The target was endoribonuclease YbeY from Candidatus Liptonbacteria.

Target sequence: MVKIYSLEKKFVKFEKEAKKVVKDILDFLLVEKADLEVFFVSDQEIKKINWKYRKKEKPTNILSFSPPHDFPEHYLKENIGEVYLAPDFILKEGGSIKKLLAHGILHLLGFDHKKKEEAKKMEKKEEEIVVALGF

Starting minibinder sequence: SEDEDDEAALEAALEDPNISVRMKFLIVKVRREREEDPDDEEINAAYKDLVKAVKSGNLDKSEERLDAWKPKD

Here is the predicted structure of the unmutated complex.
């Protein structure tokens, strides 16, 4: 189940397309049972989240959170996480909400870019998604 | 009505600068889930628990659960 939320009315316009984009990404990746939540936030809201959890006092384009693996809850088995996006910041920097959704989803599915080999695999998969879905 | 009072409390919380952004999203999520499934007992119980926590100002347990989620790069 893919659910999209906004705190501010100006972001509600992104929710319908974002829901379709996320579903298309999961379908391309052959992920059939994934619960995912996307939250559209202001620059100031994502700055507060970035400070609280990463100790960085600045906006960012995207923040992702994985569910705690030590929670013994049935309904969290399929939950792959939460993604917070700052549309104003993304567009101001010339970025793509669709490409960032692909990046965030891959992170939640266990892709990583800390090591060089892992970064190549993740970048390749991101490119495959972008080409296949026409982002 | 009691439902109107509960909704007013949640609306006030959404405007409260002392309530965290992620807690505000929990409020938005639970309200929307209740609108989509008004007869679901588990959703209604979560809604009432959230209203009680907001009205009492005791959000510590909810914040601890949110803080247990692991940030990704």
């Amino acid at each position: 189940m893919v659910k999209i939320y906004s705190l501010e009315k100006k972001f509600v316009k992104f929710e319908k397309e974002a829901k379709k984009v996320v579903k298309d990404i999961l379908d391309f990746l052959l992920v059939e049972k994934a619960d995912l939540e996307v939250f559209f936030v202001s620059d100031q809201e994502i700055k507060k989240i970035n400070w609280k959890y990463r100790k960085k006092e600045k906006p960012t384009n995207i923040l992702s959170f994985s569910p705690p693996h030590d929670f013994p809850e049935h309904y969290l088995k399929e939950n792959i996480g939460e993604v917070y996006l700052a549309p104003d910041f993304i567009l101001k920097e010339g970025g793509s909400i669709k490409k960032l959704l692909a990046h965030g989803i891959l992170h939640l599915l266990g892709f990583d870019h800390k090591k060089k080999e892992e970064a190549k695999k993740m970048e390749k998969k991101e490119e495959e998604i972008v080409v296949a879905l026409g982002f | 009505s009691e439902d109107e009072d509960d909704e007013a409390a949640l609306e006030a919380a959404l405007e409260d600068p002392n309530i965290s952004v992620r807690m505000k999203f929990l409020i938005v999520k639970v309200r929307r889930e209740r609108e989509e499934d008004p007869d679901d007992e588990e959703i209604n119980a979560a809604y009432k628990d959230l209203v009680k926590a907001v009205k009492s100002g005791n959000l510590d347990k909810s914040e601890e659960r949110l803080d247990a989620w692991k940030p990704k790069d």

All structures and binding effects described here were computed, and none was measured.

The first variant, p.Phe25Met/p.Val28Ala, altered the binder's second helix, where Phe25 lay against the target's Tyr5, Ser6, Leu7, Phe39, Val41 and Tyr84, and Val28 against target Tyr5. Predicted binding was essentially unchanged, so the starting design stayed. Met25 kept most of the patch, losing Ser6 and Tyr84, while Ala28 only grazed target Leu7. A flexible hydrophobic side chain could apparently stand in for the ring.

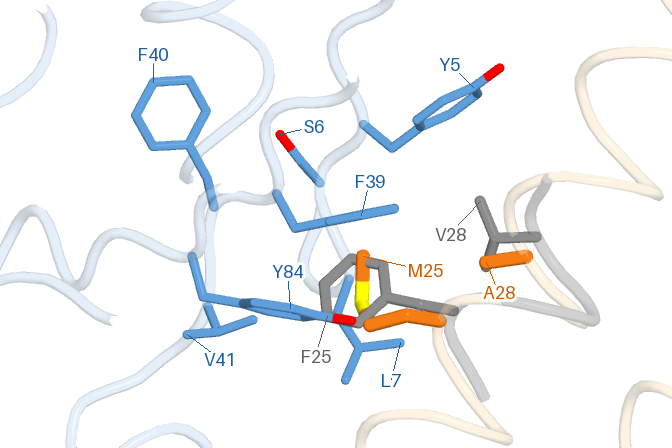
Binder substitutions p.Phe25Met/p.Val28Ala, with old side chains in gray, new ones in orange, and target residues including Tyr5, Leu7 and Phe39 in blue. These views use one predicted model apiece and draw its polar contacts as dashes; the description keeps to bonds found in a majority of the models.

In the same helix, p.Arg22Ile replaced an arginine that touched the target's Ile49, Tyr53, Phe65 and Tyr84, hydrogen-bonded to both tyrosines and formed a salt bridge with Glu82. This was predicted to weaken binding and was dropped. No reliable binding arrangement emerged, plausibly because short, nonpolar isoleucine offers neither arginine's reach nor its polar bonds.

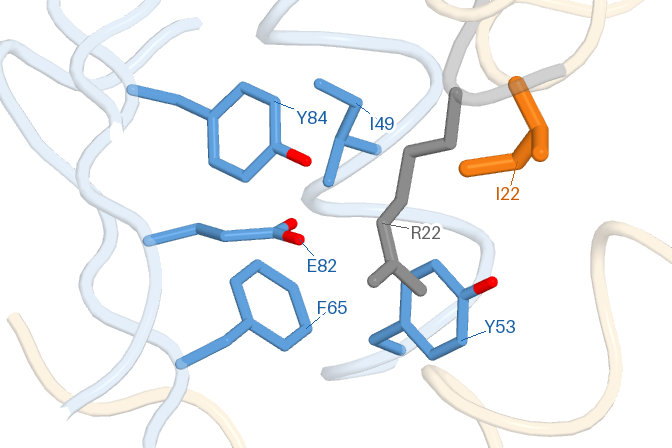
Binder substitution p.Arg22Ile among target Ile49, Tyr53, Phe65, Glu82 and Tyr84.

With p.Phe25Gln, an amide replaced the binder's ring on the patch around target Tyr5, Phe39 and Val41. The variant came out behind the starting design in the prediction and was set aside. It could not be placed with confidence. Since methionine is similar in size and had been tolerated, the likely problem was burying a polar group against a largely hydrophobic surface.

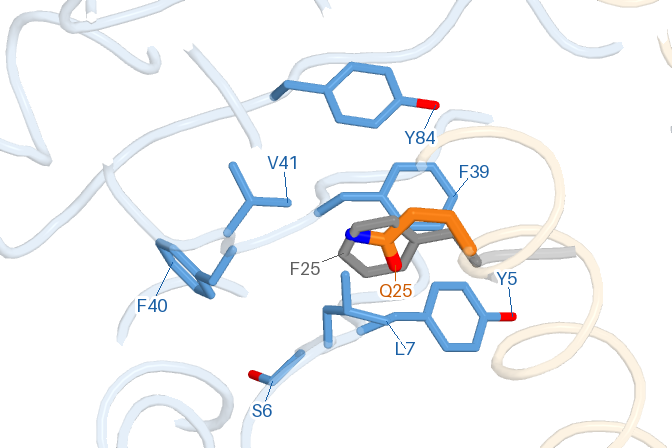
Binder substitution p.Phe25Gln beside target Tyr5, Leu7, Phe39, Val41 and Tyr84.

Next, p.Pro71Leu changed the binder's C-terminal loop, where proline touched only target Phe65. Predicted binding was much stronger, and this became the best design so far. Leu71 kept that contact and also reached the target's Arg54 and Leu63, while the backbone of binder Asp73 gained a hydrogen bond to target His113. Leucine probably covered nonpolar surface beyond proline's reach, and removing the ring may also have let the loop settle more comfortably.

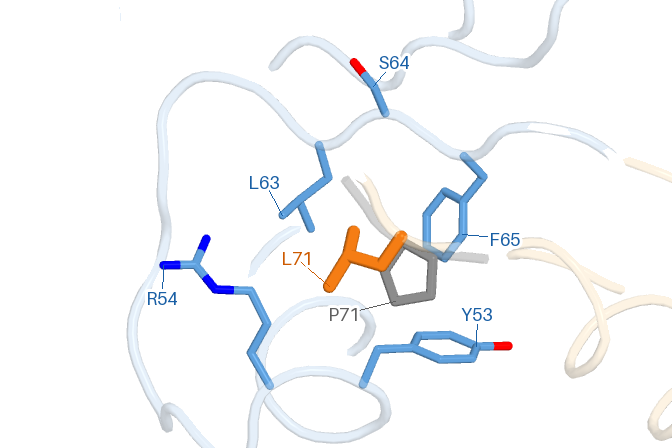
Binder substitution p.Pro71Leu near target Arg54, Leu63 and Phe65.

On that background, p.Glu63Lys/p.Ala68Ser altered the binder's fourth helix. Glu63 had formed a salt bridge with target Lys52, and Ala68 had rested on target Pro68. The pair was expected to hurt considerably and was discarded. Lys63 found no steady partner, and Ser68 only brushed the target's Pro68 and Phe71. Turning an attractive charge pair into a repulsive one is a plausible cause, although the serine may have contributed.

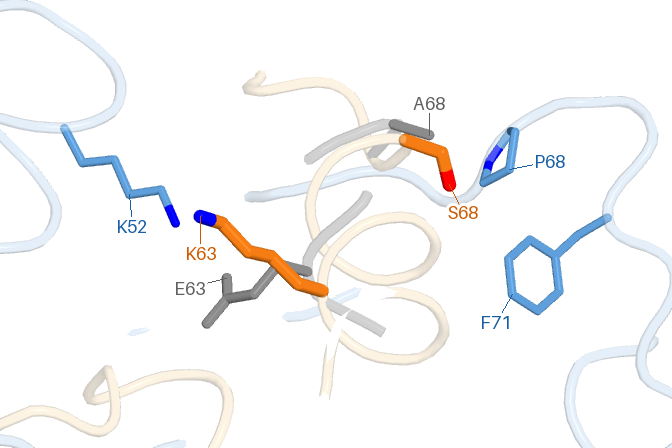
Binder substitutions p.Glu63Lys/p.Ala68Ser with target Lys52, Pro68 and Phe71.

The variant p.Lys29Val/p.Glu33Tyr/p.Asp73Asn spanned two regions of the binder. In the second helix, Lys29 touched target Tyr5 and paired with target Glu37, while Glu33 had started out near that same negative charge. At the C-terminus, Asp73 made a salt bridge with target Arg54 and a backbone hydrogen bond to target His113. Together the substitutions were predicted to strengthen binding, and all were carried forward. Val29 still touched Glu37, Tyr33 hydrogen-bonded to the target's Asp35 and Asn79 and lay against its Tyr75 and Leu76, and the Asn73 backbone bonded to target His107. Trading repulsion for aromatic packing may have helped, but no substitution was tested separately.

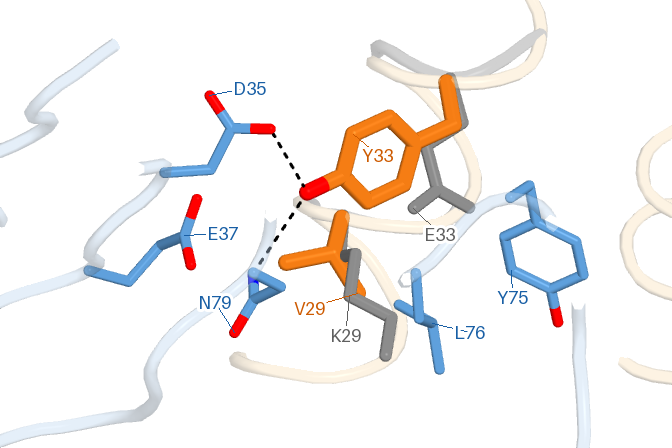
Binder substitutions p.Lys29Val/p.Glu33Tyr near target Asp35, Glu37, Tyr75, Leu76 and Asn79, with the old binder overlaid on the new pose.

Then came p.Phe25Ala/p.Ala68Gln. In the best design so far, binder Phe25 contacted the target's Glu37, Phe39 and Glu82, while Ala68 scarcely reached target Pro68. The variant was expected to be a much weaker binder and was rejected. Its placement was uncertain. Alanine would leave the ring's space largely empty, which fits a need for hydrophobic bulk at position 25, though a cost from Gln68 could not be excluded.

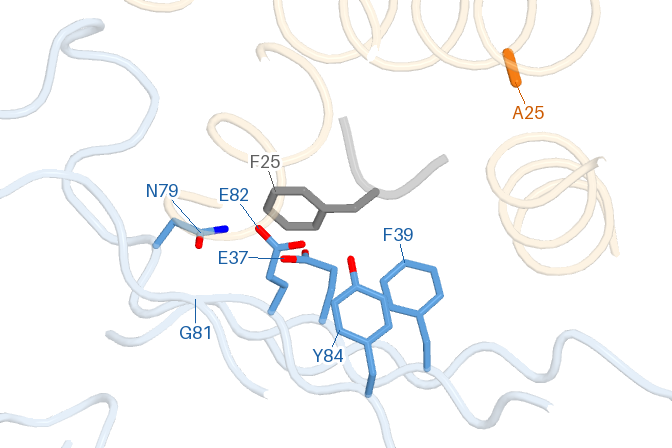
Binder substitution p.Phe25Ala, overlaid on the earlier design's pose, near target Glu37, Phe39 and Glu82.

In p.Phe25Ala/p.Glu63Gln/p.Trp69Met, the same truncation accompanied replacement of Glu63, the partner of target Lys52, and of Trp69, a loop residue lying along the target from Phe65 to Pro68. This variant fell far behind in the prediction and was not kept. No dependable complex was obtained. Two aromatic side chains and a salt bridge disappeared at once, so their individual costs could not be separated.

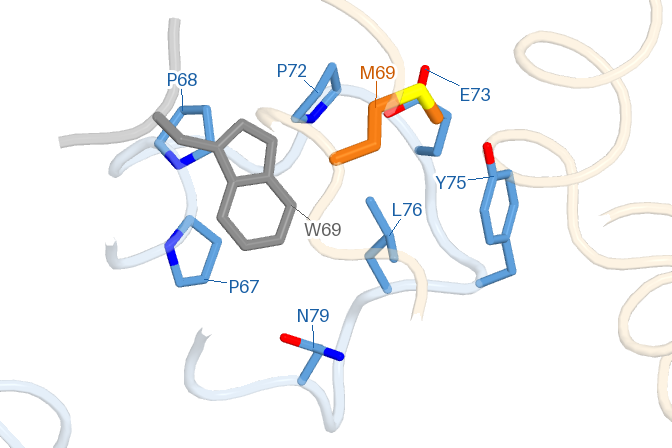
Binder substitution p.Trp69Met, overlaid on the earlier design's pose, with target residues including Pro67, Pro68 and Asn79.

The variant p.Val29Lys/p.Lys72Val restored the binder's original lysine where Val29 touched target Glu37. It also replaced loop residue Lys72, which contacted the target's Ser66 and His107 and shared a backbone hydrogen bond with its Ser64. Predicted binding was stronger, making this the best design so far. Lys29 formed salt bridges with the target's Glu37 and Glu82 and lay against its Tyr5 and Phe39. Val72 kept the backbone bond and nestled against Ser64 and His107. Lysine suits acidic neighbors, and valine favors the extended backbone needed to pair with a strand, so either or both could explain the gain.

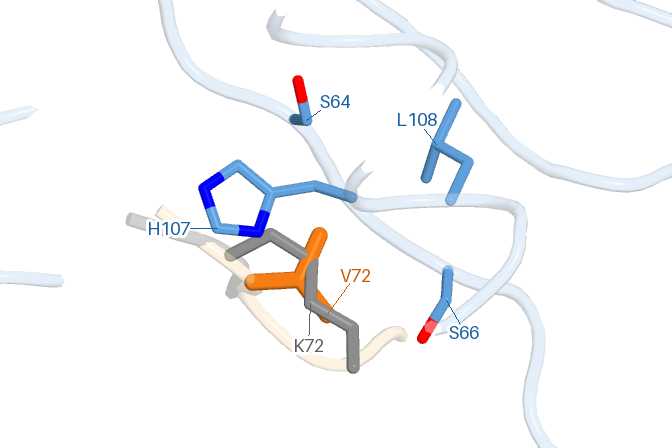
Binder substitution p.Lys72Val beside target Ser64, Ser66, His107 and Leu108.

Next, p.Trp69Met was made alone. The binder's tryptophan now spread across the target from Phe65 to Pro68 and also met its Phe71, Asn79, Gly81 and Glu82. The substitution was expected to hurt, so tryptophan stayed. Methionine retained the target's Phe65, Ser66, Pro67 and Glu82 but lost the rest, suggesting that a slender chain could not fill a site suited to a broad, flat ring system.

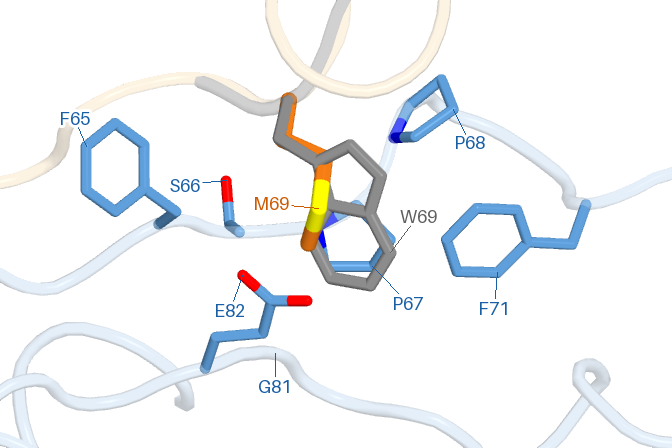
Binder substitution p.Trp69Met among target Phe65, Pro67, Pro68, Phe71 and Glu82.

The combination p.Glu36Tyr/p.Leu66Ile/p.Leu71Val affected the binder's second helix, fourth helix and terminal loop. Glu36 paired with target Lys3, Leu66 skimmed target Tyr53, and Leu71 sat among the target's Tyr53, Arg54, Leu63 and Phe65. Predicted binding was far weaker, and none of the substitutions was retained. Without a trustworthy structure the cause remained open, but the missing salt bridge and valine's shorter reach were both reasonable candidates.

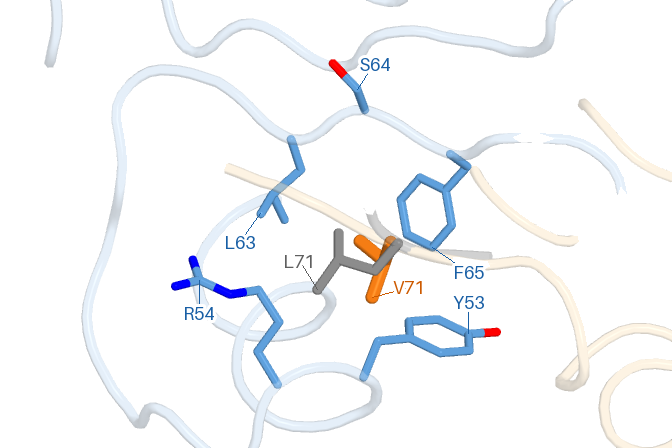
Binder substitution p.Leu71Val near target Tyr53, Arg54, Leu63 and Phe65.

With p.Arg65Phe/p.Trp69Ala, the binder exchanged a fourth-helix arginine paired with target Glu73 and the tryptophan lying along the target's Ser66, Pro67 and Pro68. The change was predicted to weaken binding greatly and was abandoned. Binder Phe65 found the target's Pro68, Phe71 and Leu76, but Ala69 touched only the target's own Phe65. The new ring apparently could not make up for the missing tryptophan, in keeping with the methionine result at position 69.

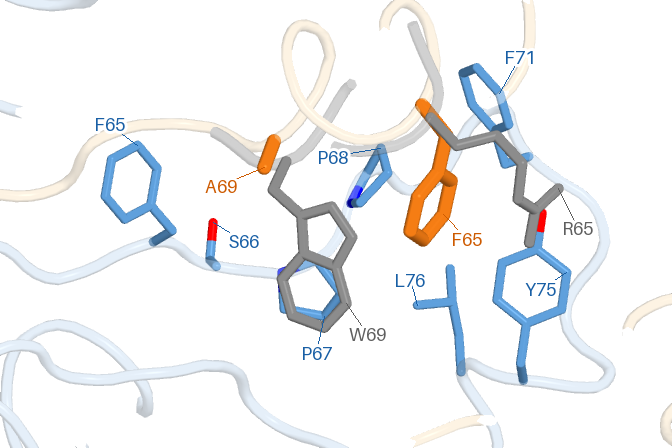
Binder substitutions p.Arg65Phe/p.Trp69Ala with target Phe65, Pro68, Phe71 and Leu76.

The single substitution p.Arg65Ala trimmed that same binder arginine, the salt-bridge partner of target Glu73. It came out about level in the prediction, and the best design so far kept arginine. Ala65 made no lasting contact with the target, so the bridge seemed to contribute little. Charge pairs at an interface's edge often add little because water competes for both partners.

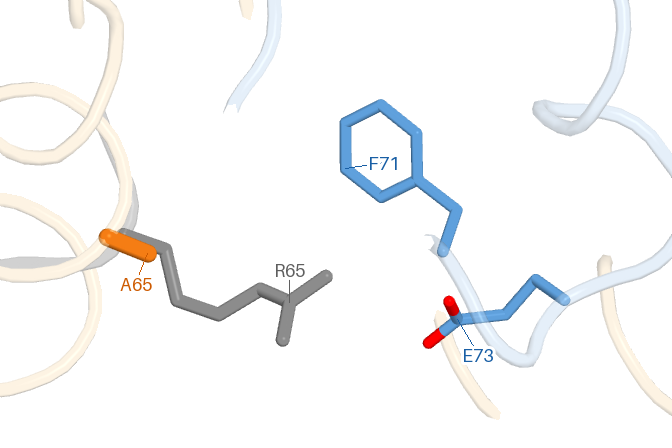
Binder substitution p.Arg65Ala near target Phe71 and Glu73.

In p.Tyr33Glu/p.Ala68Lys, the starting glutamate replaced a binder tyrosine that now touched the target's Lys3, Glu37 and Tyr75 and hydrogen-bonded to Glu37. Ala68 had only marginal contact with target Pro68. The variant was expected to be a far weaker binder and was dropped. Both new residues hardly met the target, and the links from binder Glu36 to target Lys3 and from binder Asp40 to target His74 disappeared. Lost aromatic packing and renewed repulsion near Glu37 offer a likely explanation, although Lys68 may have shared responsibility.

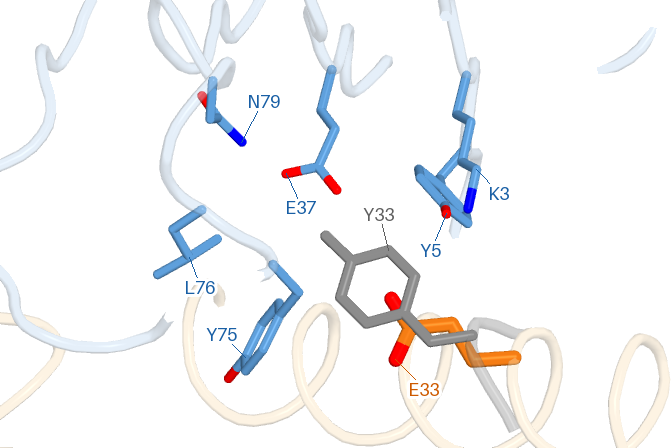
Binder substitution p.Tyr33Glu beside target Lys3, Glu37 and Tyr75.

The substitution p.Glu36Arg reversed the charge of the second-helix residue paired with target Lys3. Predicted binding was much weaker, and glutamate was retained. Arg36 touched target Met1 and formed a salt bridge with target Asp35. However, binder Arg32 lost its hydrogen bond to the backbone of target Ile4, and binder Tyr33 lost its packing against the target's Lys3 and Glu37. The new charge pair apparently did not repay the loss of the old one and its neighboring contacts.

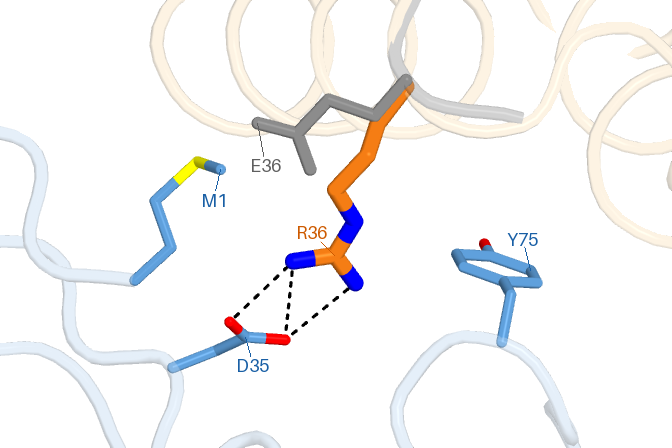
Binder substitution p.Glu36Arg near target Met1, Asp35 and Tyr75, with the old binder overlaid on the new pose.

The variant p.Arg22His/p.Arg65Leu replaced two binder arginines: Arg22, bonded to the target's Tyr53, Tyr84 and Glu82, and Arg65, paired with target Glu73. It came out far behind in the prediction and was not adopted. No convincing bound position was found. Because Arg65 had seemed dispensable while replacing Arg22 alone had been costly, the shorter, mostly uncharged histidine was the likelier cause.

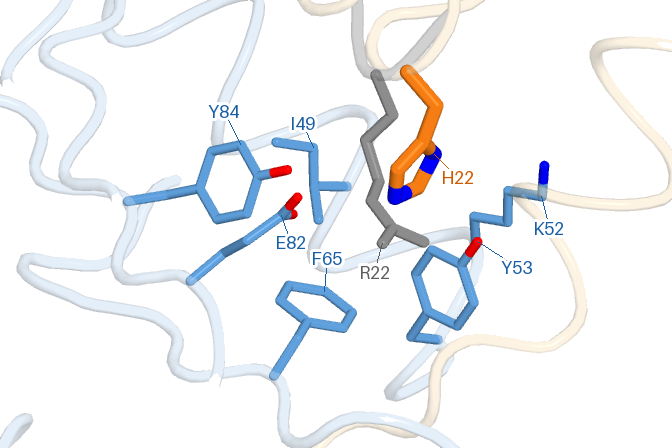
Binder substitution p.Arg22His among target Ile49, Tyr53, Phe65, Glu82 and Tyr84.

The best design overall carried p.Glu33Tyr/p.Pro71Leu/p.Lys72Val/p.Asp73Asn, with Lys29 restored. It had a confidently modelled interface and was predicted to bind much more strongly than the starting design.

Final sequence: SEDEDDEAALEAALEDPNISVRMKFLIVKVRRYREEDPDDEEINAAYKDLVKAVKSGNLDKSEERLDAWKLVN

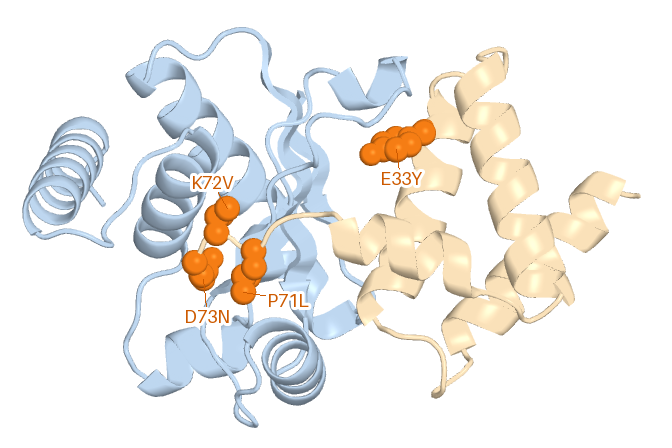
The final complex, with the target in pale blue, the binder in pale orange, and side chains that differ from the start as orange spheres.

Overall, the predictions favored a binder that held this target with its second helix and its C-terminal loop. On the helix, they favored arginine at 22, bonding to the target's Tyr53, Tyr84 and Glu82, a large hydrophobic residue at 25, and glutamate at 36 facing target Lys3. In the loop, they favored tryptophan at 69 and leucine at 71, the clearest single gain, beside the target's Leu63 and Phe65. The binder's Lys29, Tyr33, Glu63, Val72 and Asn73 also belonged to the preferred design, although their support came only from combined substitutions, while position 65 tolerated alanine. The predictions argued against replacing Arg22, making position 25 small or polar, shrinking Trp69 or reversing the charge at 36. Less certainly, they also disfavored a shorter side chain at 71, a positive charge at 63 and an acid at 33.